Mutations in a minibinder against a Thermaceae ferredoxin subunit

The target was the ferredoxin subunit of nitrite reductase and ring-hydroxylating dioxygenase from Thermaceae.

Target sequence: MWTPVARLSEFREGRLVVRRPEHKRPILLLHTGEEVFALEDLCTHDDGPLHEGEVEEGAIVCPRHGARFDLRTGRGTLPAPRPVKVFPVRVEGEVVYLDL

Starting binder sequence: GLEEKIRELIRLLDAVAANLPTTAAELDRQQEPIGETLQDAIDEAPPELKRRLKKLRDPLGDYVTTTRRLIRKGDREKIRKQRSRIEAARRALQ

Modelled complex:
Amino acid sequence: MWTPVARLSEFREGRLVVRRPEHKRPILLLHTGEEVFALEDLCTHDDGPLHEGEVEEGAIVCPRHGARFDLRTGRGTLPAPRPVKVFPVRVEGEVVYLDL
Amino acid sequence: GLEEKIRELIRLLDAVAANLPTTAAELDRQQEPIGETLQDAIDEAPPELKRRLKKLRDPLGDYVTTTRRLIRKGDREKIRKQRSRIEAARRALQ
């Protein structure tokens, strides 16, 4: 179900963390200039947040141990044991929608 | 089974040690099955072995991160020096 979760004006440095009643964990929104991506704000290696990491080559890089999570699939690299959940995104005008 | 996954991990690490990657695509082709097989082994292992296997995550992650950076710089000599990290992980599986 497509749910409005944010406006583009709320992003700071291409990022926004949102909390949704449908999910227990925060969702990290990333605006990379051309697209908006959405994924759980959780590194599966150490359970810390991803939002402080760098975006490199279509992945967000966990700042603590360097696990990379693909922004489209959520697949992680070592040392992360599991992928992160990713959410389909639609942007219409200034409004960002997630398929929750 | 678990024993087969441990043998597969050893084979994968030996292959990396014999052919260190020079491109990010090669690195990812090598590290992806290692990560998957390690996690599968961890999931099946009894508690003592599970703890030992989990200790491999950080050194292998550090190898991947460091080697990716060295590939970006084109520093083949320093890439070859990363072999010892793979060999150490392989010894830990004995």

All structures and binding outcomes described here were computed rather than measured.

The first step, D28E+G35H, changed helix 2 of the binder, where Asp28 grazed the target's Thr77 and Gly35 grazed its Leu78. The variant was predicted to bind more weakly than the parent sequence, which at this point was the starting design, and was dropped. It had no reliable docked arrangement. Both mutations added bulk beside a target loop and may have crowded it, although their effects could not be separated.

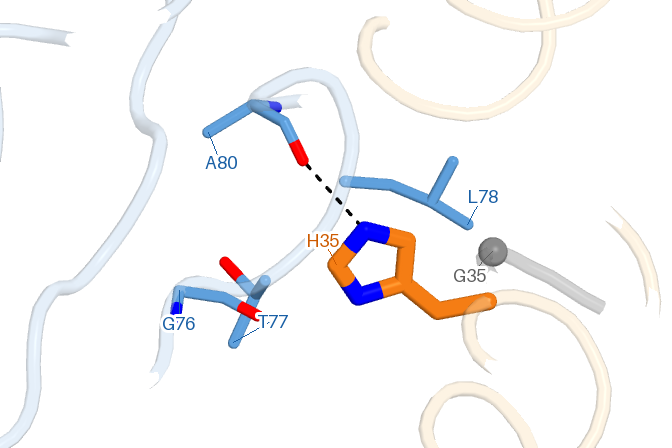
G35H near target Gly76, Thr77, Leu78 and Ala80, with the old side chain gray, the new one orange and the target's residues blue. These views use one predicted model apiece and draw its polar contacts as dashes; the text goes by what most predictions agree on, which may be fewer bonds.

D43Y replaced an aspartate farther along helix 2 that had no lasting contact with the target. The mutation pushed predicted binding downward and was discarded. The variant could not be placed with confidence. Losing a negative charge near the target's Arg82 may have mattered, but the parent's contacts did not establish this.

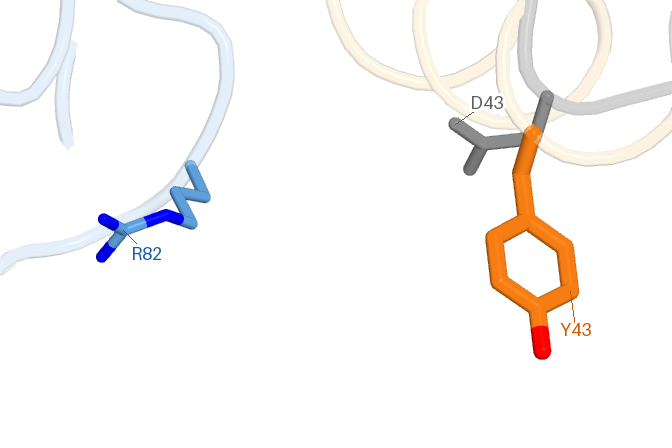
D43Y beside target Arg82.

L38I altered a helix 2 leucine that only brushed the target's Leu78. Carrying it, the binder formed a modelled interaction that roughly matched that of the parent sequence, and the parent was retained. Ile38 made no consistent contact, which suggested that the original touch had contributed little.

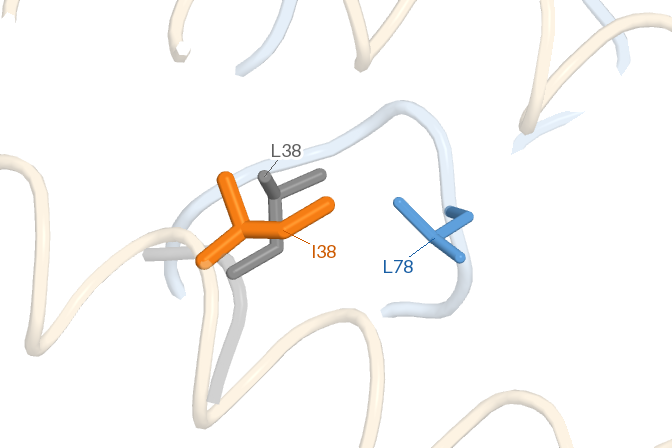
L38I beside target Leu78.

The next step, G61Q+R68D, moved to helix 3. The binder's Gly61 lay lightly against target Leu78 and Pro79, while its Arg68 rested on the target's own Arg68 despite their like charges. The pair hurt predicted binding badly and was rejected. No dependable complex emerged. Glutamine may have needed room that glycine had left for the target, and the short aspartate may have forfeited arginine's packing, but neither was tested alone.

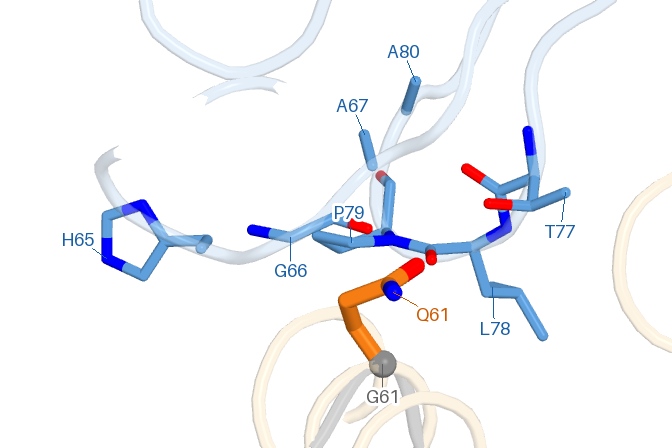
G61Q, laid onto the earlier design's pose, among target His65, Gly66, Ala67, Thr77, Leu78, Pro79 and Ala80.

Q31V replaced a helix 2 glutamine that packed against the target's Thr77 and hydrogen-bonded to the backbone of its Leu78. Predicted affinity went down steeply, and the glutamine stayed. The variant's position on the target was uncertain. Valine is shorter and has no polar group in its side chain, so the loss of that hydrogen bond was a likely cause.

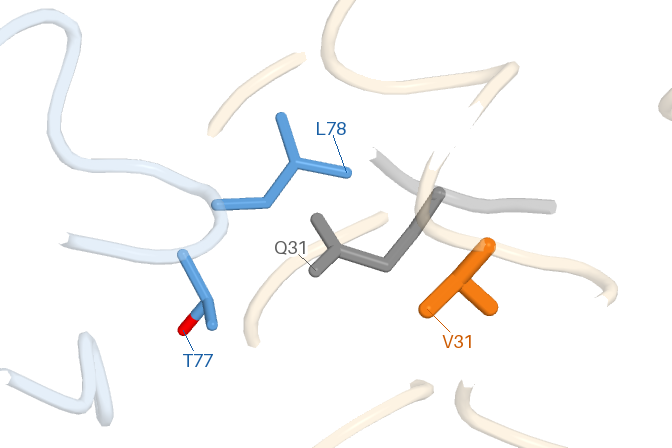
Q31V beside target Thr77 and Leu78.

R57W changed a helix 3 arginine that lay against the target's Pro81, close to the similarly charged target Arg82. With the parent sequence as the baseline, it lowered computed affinity greatly and was set aside. No convincing binding mode remained. Although aromatic rings often stack well on proline, the rigid indole may have fitted poorly where a slender, flexible chain had lain.

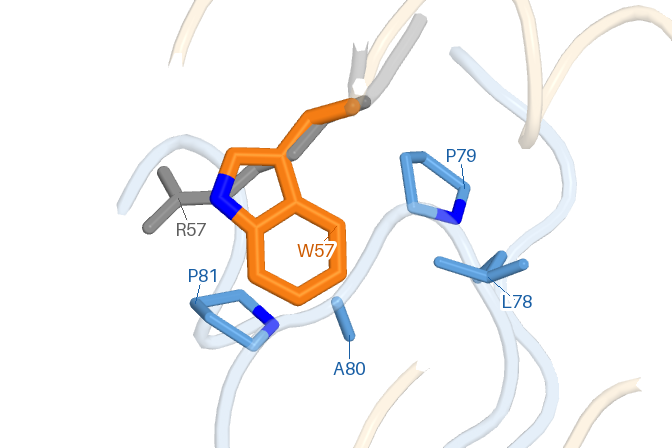
R57W near target Leu78, Pro79, Ala80 and Pro81.

V64L enlarged a helix 3 valine that packed against the target's Leu78. In this variant, the predicted association was weaker than in the parent sequence, so valine was kept. Leu64 still met the same target leucine, but the binder's Gln31 lost its hydrogen bond to that residue's backbone. The extra carbon probably shifted the fit enough to disturb a polar contact on the neighboring helix.

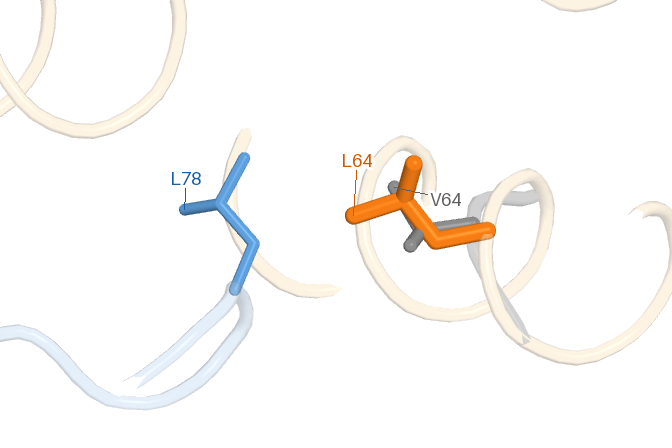
V64L beside target Leu78.

D43L+R68Y changed the binder's Asp43, which had no stable partner, and its Arg68, which leaned on target Arg68. Together the mutations drove predicted binding down, and neither was adopted. The variant lacked a trustworthy pose. Removing a like-charge pair was evidently not enough, and the loss could have come from either site. Position 43 had now lost its acid in two weaker variants.

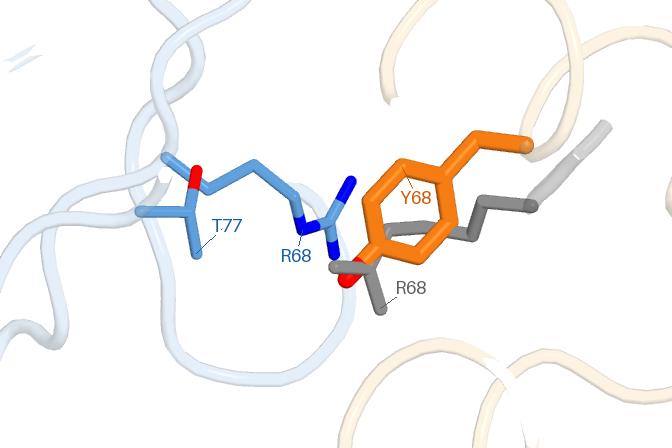
R68Y near target Arg68 and Thr77.

Q31L returned to the binder glutamine that contacted target Thr77 and the backbone of target Leu78. With leucine there, the binder formed a weaker modelled interaction than the parent sequence, which remained in place. Its docking was again unresolved. Leucine is closer to glutamine in size than valine is, perhaps explaining the smaller penalty, but it is equally unable to supply the hydrogen bond.

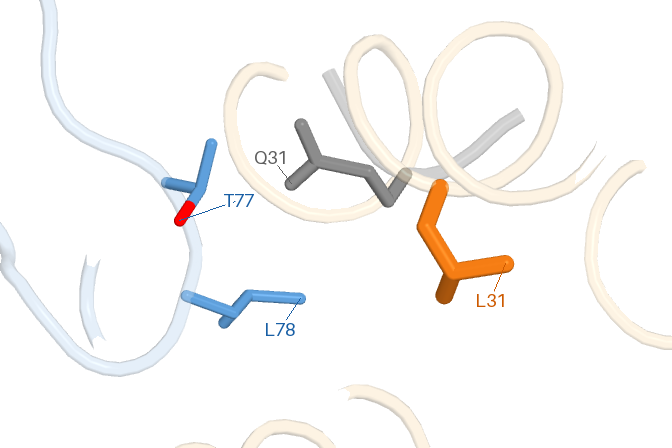
Q31L beside target Thr77 and Leu78.

The following step, E32H, concerned the adjacent helix 2 glutamate, which made no persistent contact. It helped predicted binding, and the variant became the parent sequence. His32 packed against target Arg75 and Thr77 and hydrogen-bonded to the backbone of target Gly76. Elsewhere, the binder's Gln39 gained contact with target Arg82, while its Arg57 left target Pro81. The imidazole probably suited this loop by offering both a flat surface and polar nitrogens.

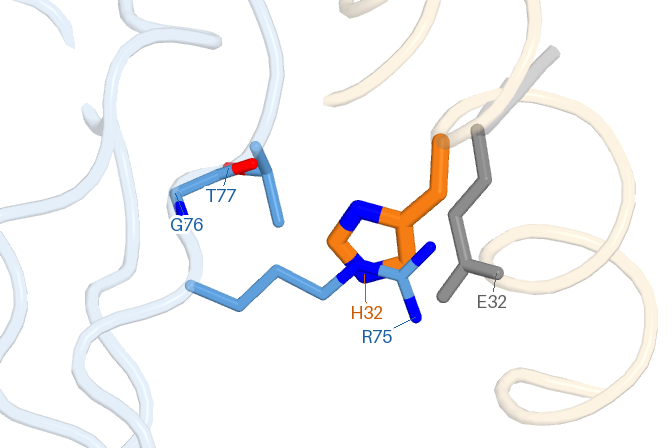
E32H beside target Arg75, Gly76 and Thr77.

Q31F+E36K changed two engaged residues of helix 2. Gln31 held target Thr77 and the Leu78 backbone, and Glu36 formed a salt bridge with target Arg75 in the new parent. Predicted affinity fell sharply, and both mutations were abandoned. The complex could not be modelled reliably. Phenylalanine could not make glutamine's hydrogen bond, and lysine put a positive charge opposite an arginine, so either or both could have been responsible.

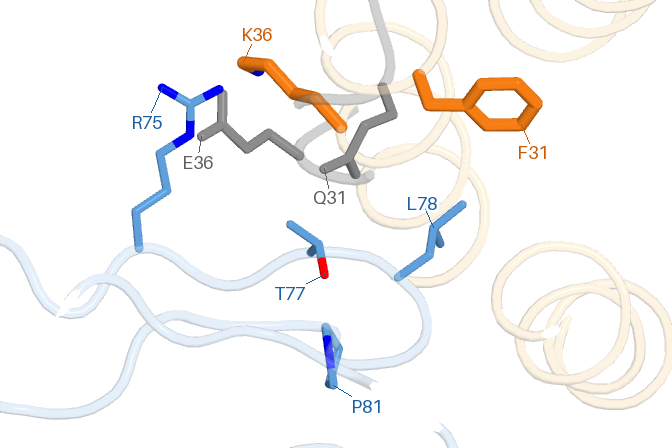
Q31F+E36K near target Arg75, Thr77, Leu78 and Pro81.

L49Q+T65N altered helix 3, where Leu49 had no regular contact with the target and Thr65 just reached target His65 and Gly66. Relative to the parent sequence, the pair raised computed affinity, and both were carried forward. The binder's Asn65 hydrogen-bonded to the backbone of target His65 and packed on Gly66, although the binder's Ile34 lost its packing on target Leu78. Gln49 remained unengaged. The new amide contact offered a plausible explanation, but no variant isolated it.

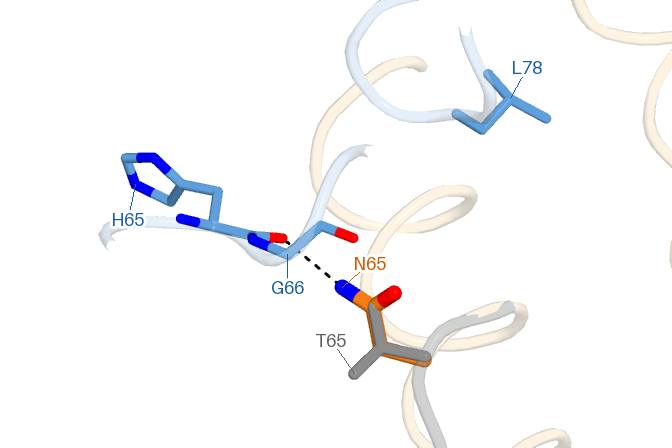
T65N near target His65, Gly66 and Leu78.

R57S+R68Q removed two helix 3 arginines. The binder's Arg57 by then rested on target His45 and Pro79, and its Arg68 still lay on target Arg68. The variant was predicted to bind far more weakly than the parent sequence and was not kept. Ser57 only skimmed target Pro79, and Gln68 scarcely reached target Arg68. Both shorter side chains appeared to give up useful packing.

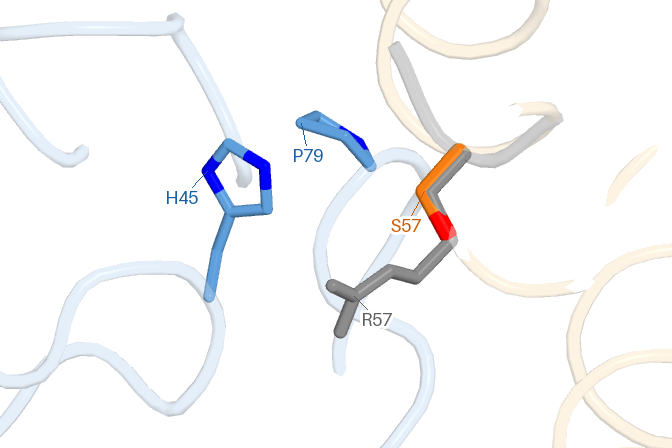
R57S near target His45 and Pro79.

R68Q was then made alone, at the same contact between binder and target arginines. It shifted predicted binding downward, and arginine was retained. Gln68 again made only glancing contact with target Arg68. Guanidinium groups can stack despite their charge, and packing here seemed to outweigh repulsion, consistent with the earlier aspartate and tyrosine variants. The loss was milder than with R57S+R68Q, implying that R57S had imposed its own cost.

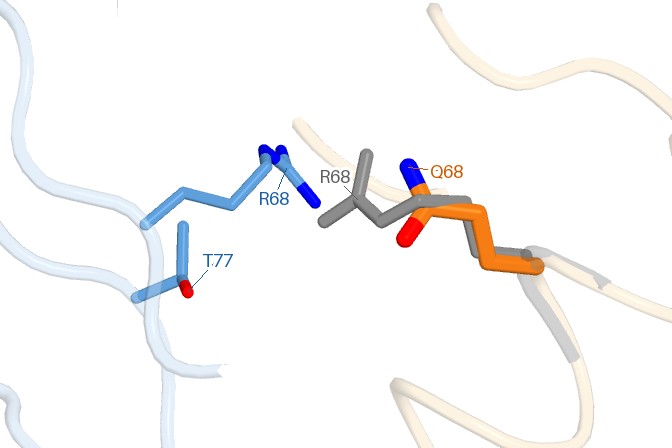
R68Q near target Arg68 and Thr77.

P59D replaced a helix 3 proline that had no sustained contact with the target. Carrying it, the binder formed a stronger modelled interaction than the parent sequence, and this variant became the new parent. Asp59 did not engage the target either, but the binder's Arg57 regained its packing on target Pro81. The benefit was presumably indirect. Proline lacks the backbone NH used in helical hydrogen bonding, and its removal may have let the helix settle differently.

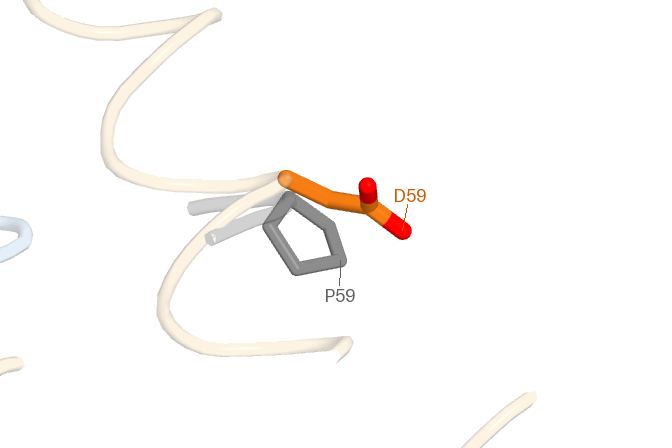
P59D, with no target residue close enough to be drawn.

D58V changed the neighboring helix 3 aspartate, which hydrogen-bonded to the target's His45. This mutation harmed predicted binding and was rejected. Val58 made only slight contact with target His45 and Pro79. A small nonpolar group apparently could not compensate for the lost bond between carboxylate and imidazole.

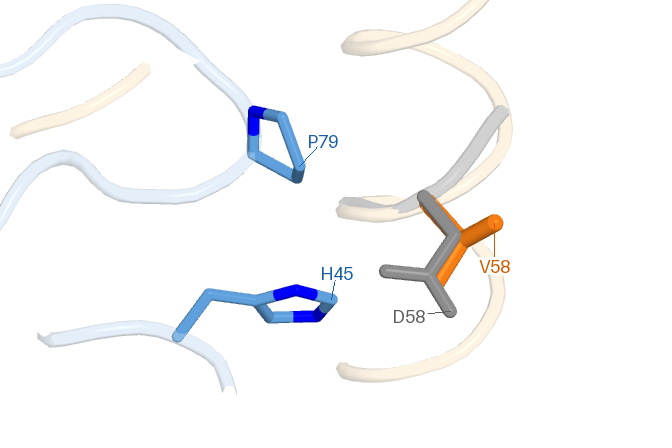
D58V near target His45 and Pro79.

The best design overall was therefore E32H+L49Q+P59D+T65N. It was predicted to bind far better than the starting design, with a confidently modelled interface.

Final binder sequence: GLEEKIRELIRLLDAVAANLPTTAAELDRQQHPIGETLQDAIDEAPPEQKRRLKKLRDDLGDYVNTTRRLIRKGDREKIRKQRSRIEAARRALQ

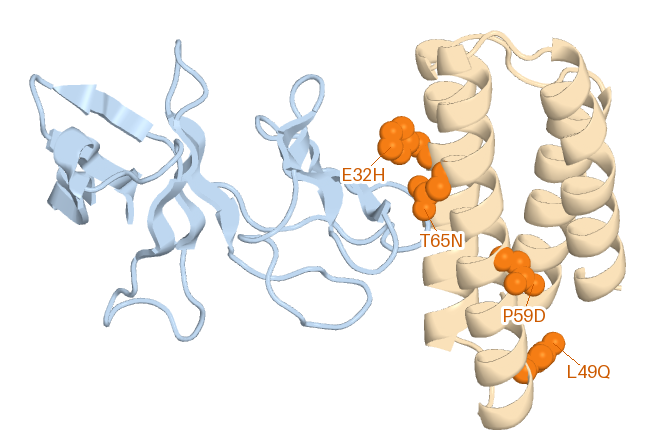
The final complex, with the target pale blue, the binder pale orange and the side chains that differ from the start as orange spheres.

The predictions favored a binder whose second and third helices fitted closely around the target loop from Arg75 to Arg82. On helix 2, they favored glutamine at position 31 to bond with the target's Leu78 backbone, and histidine at 32 to pack on target Arg75 and Thr77, although its bond to Gly76 did not persist in the final model. In that model, the binder's acidic Glu36 and Asp43 formed salt bridges with target Arg75 and Arg82, respectively, and its Gln39 lay against target Pro81 and Arg82.

On helix 3, the binder's Leu60 and Val64 provided nonpolar packing for target Leu78. The predictions favored arginine at 57 against target Pro79 and Pro81, aspartate at 58 for target His45, arginine at 68 against target Arg68, and aspartate over proline at 59. The binder's Asn65, introduced together with Gln49, bonded to the target's His65 backbone, and its Arg72, never varied, paired with target Glu56.

The predictions disfavored nonpolar replacements for the hydrogen-bonding residues at binder positions 31 and 58, extra bulk at 64, tyrosine at 43, and exchanging the arginines at 57 and 68 merely because they lay near positive charges. Larger residues at the glycines at 35 and 61, and charge reversal at 36, also appeared unfavorable, though these were tested only alongside other mutations.